# Side-chain substitutions in a minibinder against a bacterial protein-tyrosine-phosphatase

The site on this bacterial protein-tyrosine-phosphatase posed a problem of mixed chemistry. Aromatic and aliphatic groups lay among charged side chains, so a binder had to cover nonpolar surface while leaving the nearby charges paired or solvated. All structures and outcomes described here were computed predictions, and none was measured in a laboratory.

Target sequence: MFKNILFVCVGNICRSPVAEYWARDQLIKKGFSGIQVASAGIHAMQSESIAPEMQIILNQFQIDASKHSAKQIDKNDVAHAEIIFTMETWQKEKLAFAFPSSRGKIFNLGKWSNEEIVDPYRKEQAIFENVFESIKKNWGLWQTKLWNG

Starting binder, 92 residues: NKSKKELIKELVKQIYNQLLQEDEETRNLYLSPADFGEDDFDEDDFDEDDFDEDDLQILIEAQQSRNFTKLGRLNPEVQRTVFRLLYKFKQQ

Structure prediction before any mutation:
């Protein structure tokens, strides 16, 4: 059973933090404990909060992401994670290029639905909502596979 | 006197040269291929009109401050182009 999960996107303000908070919430609700969920960015907006558009969405689920602080990914983050989820295939390939020994634990979150989870940064709220729905769906597919339900 | 496309290429080339002074981890993150499976990207194969004034200012600030995390603030449409250009300059 995986105990250390890392979500990765570019800026660590829109996609990977909402995936982190959603996945953590869903794992707790399924009764799993002792699982560490984190997120980081390939080119992070260091120390910035989650995008307000995503906090608005998370509020509908009573999930408070106000403690999120964007973090630049480093080799310790990669080494600590037992599984790493990227939002787009090119991000997976860049991480695997930078950390070749970790290629086997890096997956695109949209793998099972053949999706790329697009960056909503600087777009309207409706685009953020579409991105969240995609993240929610694809996490559900991974949760089923990794926790048998 | 320089075209917008030439200005963008020069800024990204300067950022590329600055990245050569960074550690291996940083170089590998910024200078890795952005288009696995596409080998024919030419450094002129982008539409400079996709870069708005904010994107240009971000490139200038990243270059001047040597703070490459600022590239995360680029419009997503052009961010990929910048990473393609960086990799293209590495191949030269």
């Amino acid at each position: 059973m995986f105990k250390n999960i890392l979500f990765v996107c570019v800026g660590n303000i829109c996609r990977s933090p909402v995936a982190e908070y959603w996945a953590r919430d869903q794992l707790i609700k399924k009764g799993f404990s002792g699982i560490q969920v984190a997120s980081a960015g390939i080119h992070a907006m260091q120390s910035e909060s989650i995008a307000p558009e995503m906090q608005i969405i998370l509020n509908q689920f009573q999930i408070d992401a106000s403690k999120h602080s964007a973090k630049q990914i480093d080799k310790n983050d990669v080494a600590h994670a037992e599984i790493i989820f990227t939002m787009e295939t090119w991000q997976k390939e860049k991480l695997a290029f930078a950390f070749p020994s970790s290629r086997g634990k890096i997956f695109n979150l949209g793998k099972w639905s053949n999706e790329e989870i697009v960056d909503p940064y600087r777009k309207e709220q409706a685009i953020f909502e579409n991105v969240f729905e995609s993240i929610k769906k694809n996490w559900g597919l991974w949760q089923t596979k990794l926790w048998n339900g | 006197n320089k075209s917008k496309k030439e200005l963008i290429k020069e800024l990204v080339k300067q950022i590329y040269n600055q990245l050569l002074q960074e550690d291996e981890e940083t170089r590998n993150l910024y200078l890795s291929p952005a288009d696995f499976g596409e080998d024919d990207f030419d450094e002129d194969d982008f539409d400079e009109d996709d870069f708005d004034e904010d994107d240009l200012q971000i490139l200038i600030e990243a270059q001047q401050s040597r703070n490459f995390t600022k590239l995360g603030r680029l419009n997503p449409e052009v961010q990929r182009t910048v990473f393609r250009l960086l990799y293209k300059f590495k191949q030269q």

In the starting model, binder helix 2 lay against target His43, Lys94 and Ala98, helix 5 covered Trp90, and binder Asp52, Asp54 and Asp55 formed salt bridges with target Arg122. Each variant was made from, and compared with, the best design so far, termed the baseline.

## D54K + F83L

What D54K + F83L did to predicted binding was strengthen it, and this variant became the baseline. In helix 5, Leu83 kept the phenylalanine's packing on target His43 and Trp90 and also reached Lys94. In helix 3, Lys54 packed on target Arg122, replacing a salt bridge with adjacent like charges. Better packing may have outweighed that repulsion, but neither substitution was tested alone.

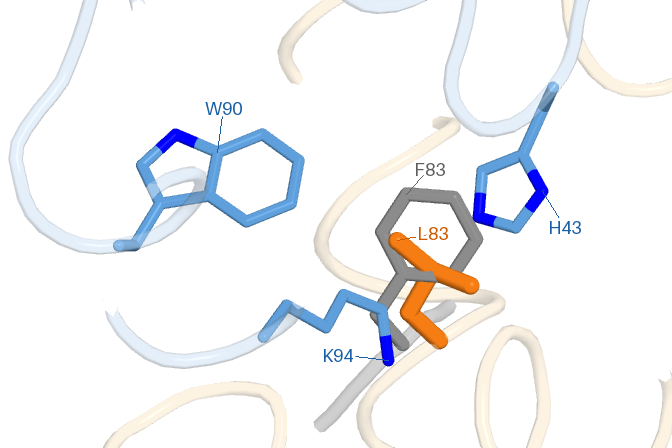
F83L beside target His43, Trp90 and Lys94, with the old side chain gray, the new one orange and target residues blue. In every panel, a dashed line is a polar contact in that particular model; some don't hold up in repeat predictions, and the text doesn't count them.

## L29F + P76V

Predicted affinity following L29F + P76V turned out far lower. In the baseline, Leu29 packed on target Ala98 and hydrogen-bonded through its backbone to Lys94, while Pro76, in helix 5, rested on target Asp119 and Tyr121. The variant could not be placed reliably, leaving the cause unresolved.

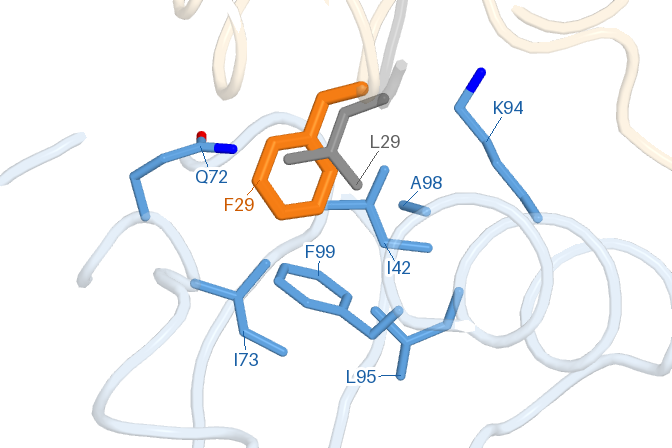
L29F with target Ile73, Lys94, Leu95, Ala98 and Phe99.

## K54D + Q91N

With K54D + Q91N, modelled binding went down. The restored Asp54 only grazed target Arg122 and did not recover its salt bridge. Neither side chain at binder position 91 made steady contact, which suggested that lost lysine packing mattered, even though binder Gln79 gained packing on target Val10.

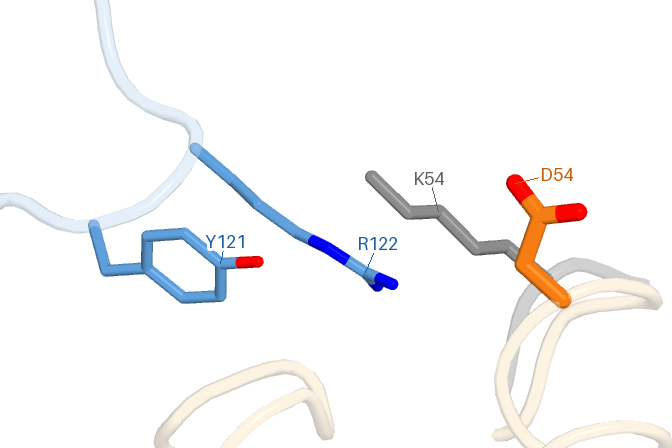
K54D near target Tyr121 and Arg122.

## Y30E + G72R

Carrying Y30E + G72R, the binder was predicted to be much weaker than the baseline. Glu30, like the tyrosine, hydrogen-bonded to and packed on target His43. In helix 4, Arg72 replaced a glancing glycine contact with packing on target His43, Ala44 and Met45 and backbone hydrogen bonds to the first two. These contacts did not explain the loss, although partly burying new charges may have been costly.

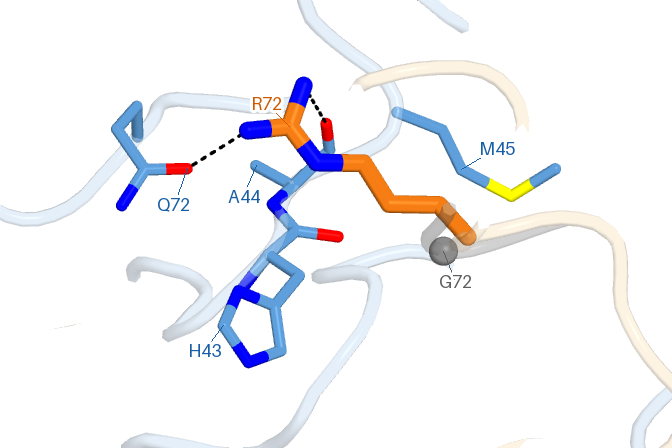
G72R with target His43, Ala44, Met45 and Gln72.

## F36R + L74V

As a result of F36R + L74V, predicted affinity roughly held, and the baseline was retained. Arg36 gave up the phenylalanine's packing on target Glu93 and Lys94, and binder Ser32 lost its backbone hydrogen bond to Lys94. Val74, like the leucine, only brushed target Tyr121 and Arg122. These loop contacts appeared dispensable.

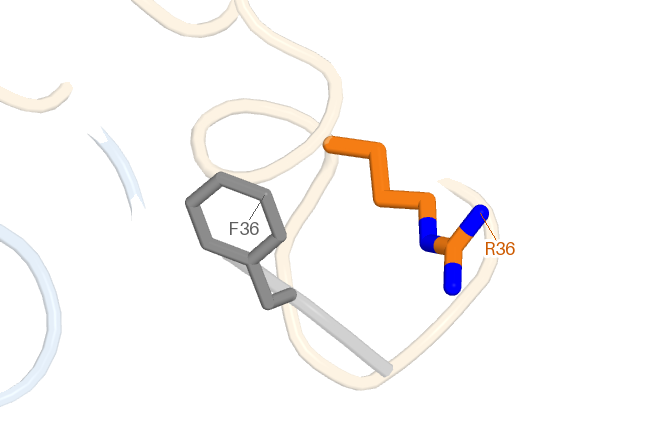
F36R, with the old binder laid onto the new pose and no target residue near enough to draw.

## N28W + P76E

Applied to the baseline, N28W + P76E strongly disfavored predicted binding, and no dependable pose emerged. Tryptophan may have been too bulky where Asn28 met target Ala98. Alternatively, removing Pro76 may again have cost its fit on target Asp119 and Tyr121, this time with an acid introduced near the aspartate.

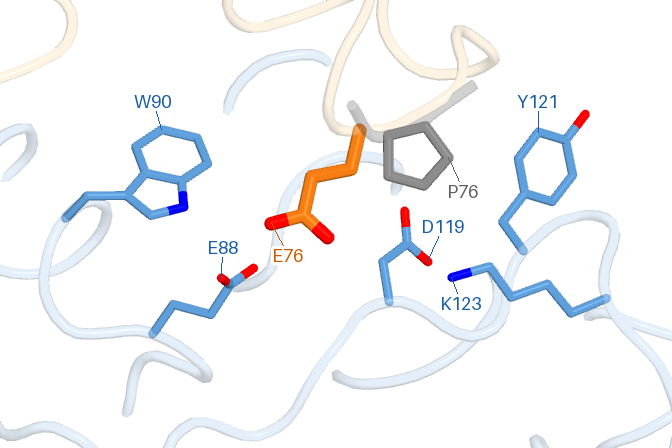
P76E with target Trp90, Asp119, Tyr121 and Lys123.

## N28F + D52Q

What N28F + D52Q did to modelled binding was weaken it. Phe28 still packed on target Ala98, but binder Leu29 no longer did, as though crowded away. In the loop, Gln52 reduced a salt bridge with target Arg122 to a hydrogen bond. Either effect could have outweighed the packing that binder Gln79 gained on target Val10.

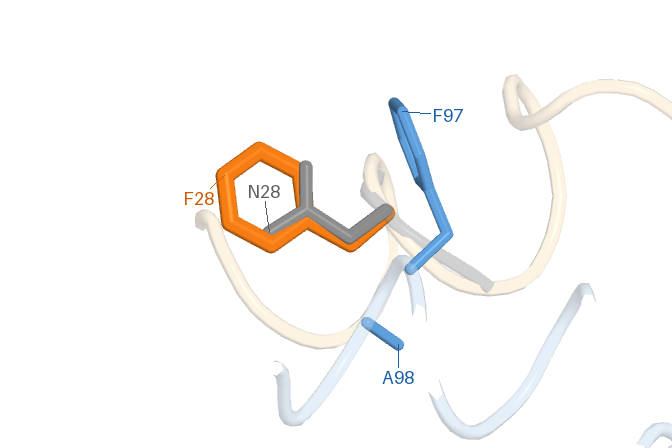
N28F beside target Phe97 and Ala98.

## K54Q + R80P

Computed affinity following K54Q + R80P turned out lower. Gln54 packed on and hydrogen-bonded to target Arg122 without charge repulsion, a seemingly benign exchange. Pro80, however, lost the arginine's packing on target Trp90. Because proline also lacks the amide hydrogen that a helix needs, it was the likelier cause.

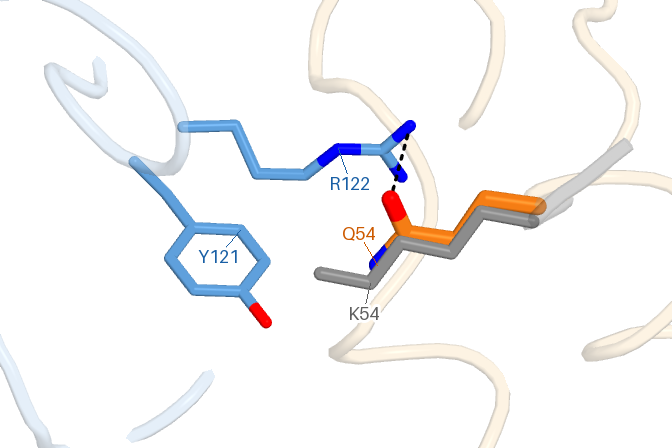
K54Q near target Tyr121 and Arg122.

## L29F + L74M

With L29F + L74M, predicted binding went down. Phe29 kept the backbone hydrogen bond to target Lys94 and packed on Ile42, Ile73, Leu95, Ala98 and Phe99, while Met74 remained peripheral. Yet binder Glu25 lost its packing on target Lys75, and binder Leu83 its packing on His43. The larger ring may have filled the nonpolar patch at the cost of displacing other contacts.

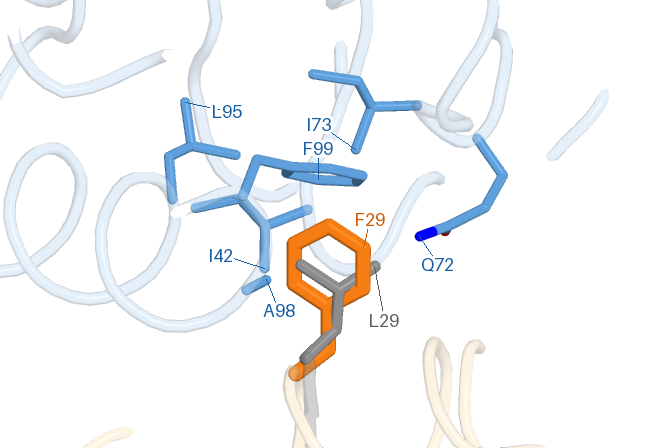
L29F among target Ile42, Ile73, Leu95, Ala98 and Phe99.

## T69Y + R80Y

Carrying T69Y + R80Y, the binder was expected to be far weaker than the baseline, and its placement was uncertain. Thr69, in helix 4, had skimmed target His43, Ala44, Gln46 and Gln72, and Arg80 had lain on target Trp90. A rigid ring may have fitted poorly at either position.

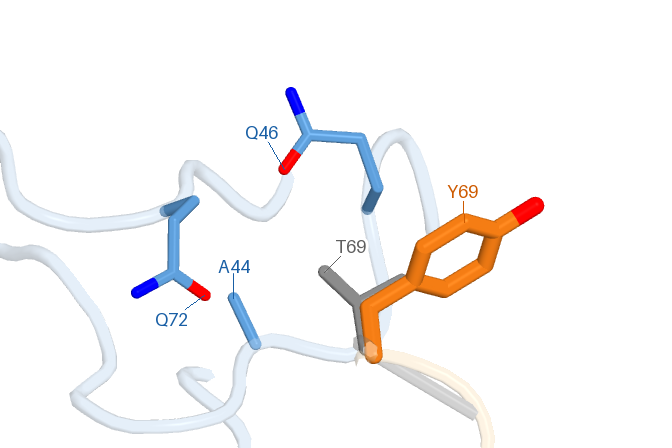
T69Y with target Ala44, Gln46 and Gln72.

## N28A + Q79L

As a result of N28A + Q79L, predicted affinity increased, and both substitutions entered the baseline. Ala28 preserved packing on target Ala98 with a small, helix-favoring side chain. Whereas Gln79 had hardly reached target Val10, Leu79 packed on both Val10 and His43. Exchanging amides for nonpolar groups plausibly made burial easier, though the two contributions could not be separated.

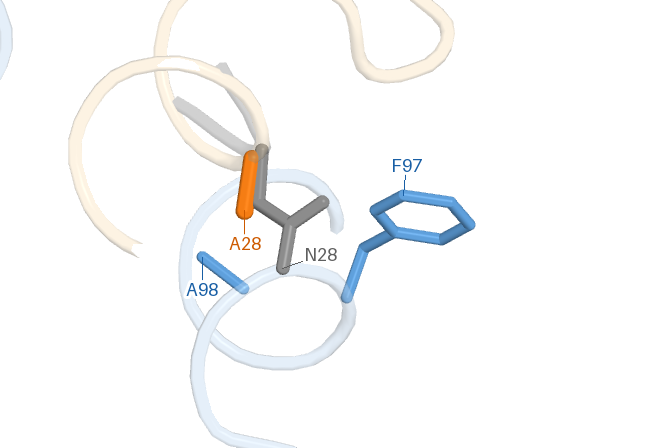
N28A beside target Phe97 and Ala98.

## F68L + T69S

Applied to that baseline, F68L + T69S favored predicted binding and was carried forward. Position 68 made no steady target contact before or after, and Ser69 only skirted target Ala44, Met45 and Gln46, much as threonine had skirted that surface. Elsewhere, binder Ala28 gained packing on target Phe97, and binder Ala34 on Glu93. Binder Ser32 traded its hydrogen bonds to target Lys94 and its Phe97 contact for packing on Lys94. The smaller side chains may therefore have acted indirectly, letting the binder settle differently.

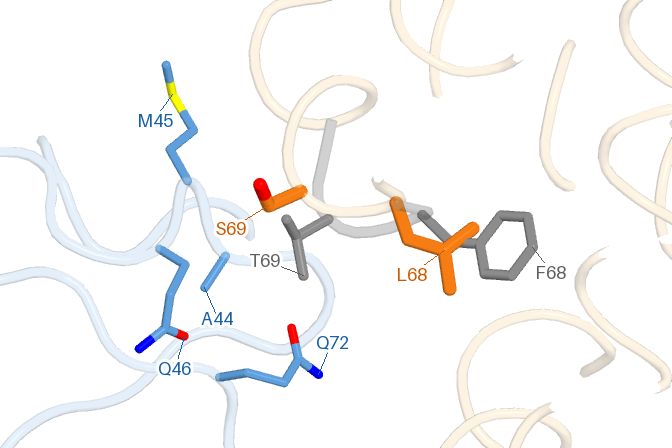
T69S and F68L with target Ala44, Met45, Gln46 and Gln72.

## A28I + Y30S

What A28I + Y30S did to predicted binding was weaken it. Ile28 touched target Phe97 and Ala98 just as alanine had. Ser30 lost the tyrosine's hydrogen bond and packing with target His43, barely reaching it. That loss was the simplest explanation, although extra bulk at position 28 may have contributed.

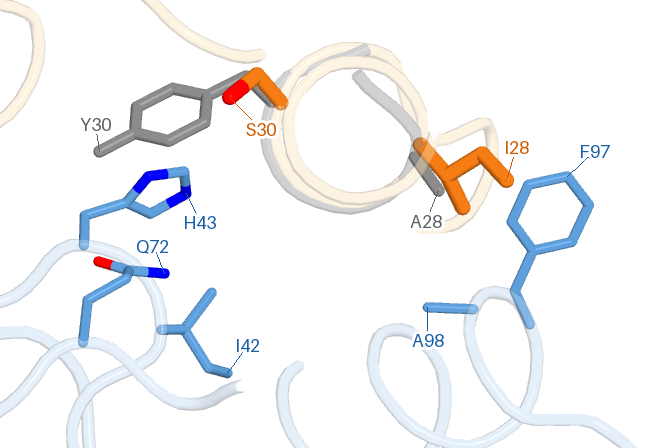
A28I and Y30S with target His43, Phe97 and Ala98.

## K54L + D55A

Modelled affinity following K54L + D55A turned out far lower, with no trustworthy pose. The pair removed the lysine that packed on target Arg122 and an aspartate that formed a salt bridge with it. Nonpolar replacements probably left the arginine's charge less well compensated.

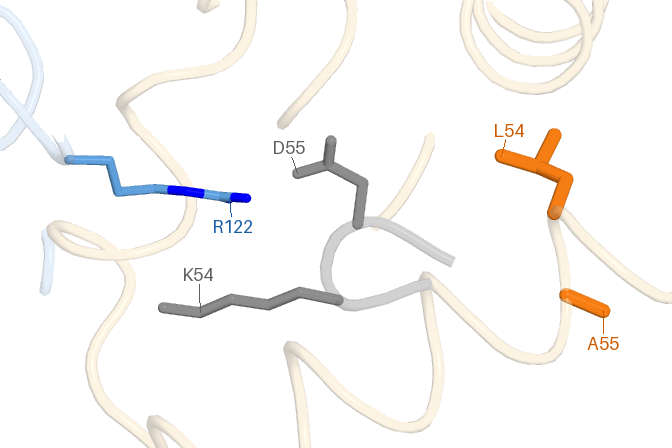
D55A and K54L near target Arg122, with the variant laid onto the earlier design's pose.

## L29A + L79V

With L29A + L79V, predicted binding went down sharply, and the complex could not be modelled with confidence. Leu29 had packed on target Ala98, whereas Leu79 only lightly touched target Val10 and His43 in this baseline. Shortening both may have left nonpolar surface uncovered, and valine also suits helices less well.

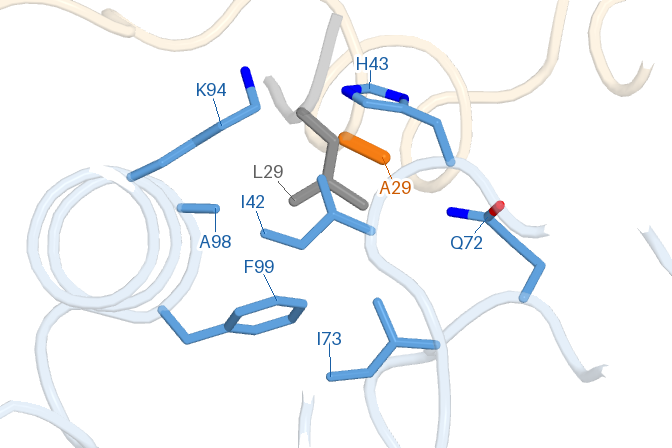
L29A with target Ile42, Ile73, Lys94, Ala98 and Phe99.

## What the predictions favored at this site

The best design combined D54K + F83L, N28A + Q79L and F68L + T69S. It was predicted to bind far better than the starting design, with a confidently modelled interface.

Final binder: NKSKKELIKELVKQIYNQLLQEDEETRALYLSPADFGEDDFDEDDFDEDDFDEKDLQILIEAQQSRNLSKLGRLNPEVLRTVLRLLYKFKQQ

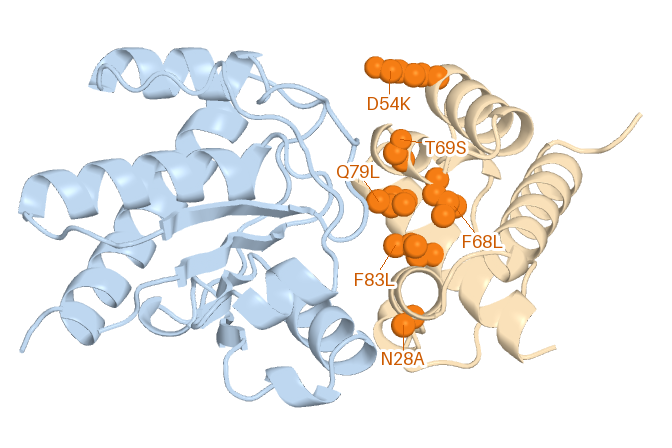
The whole final complex, with the target pale blue, the binder pale orange and side chains that differ from the start as orange spheres.

Because substitutions came in pairs, preferences at single positions remained inferences. Against target Phe97 and Ala98, the predictions favored a small residue at binder position 28 and leucine at 29, where both larger and smaller replacements accompanied losses. Around target His43, Val10 and Trp90, they favored Tyr30, which offered a ring and a hydrogen bond, along with Leu79, Leu83 and the long side chain of Arg80. Pro76 suited target Asp119 and Tyr121.

At target Arg122, the favored arrangement kept acids at binder positions 52 and 55, with Lys54 packing alongside. Two unvaried binder residues completed the framework: Glu25 against target Asp74, Lys75 and Phe99, and Arg73, which paired with target Glu48. Positions 36 and 74 appeared tolerant.

The predictions argued against bulky side chains at binder positions 28, 69 and 72, proline at 80, and removal of the acids facing Arg122. Overall, they favored modest nonpolar side chains that fitted without displacing neighboring contacts.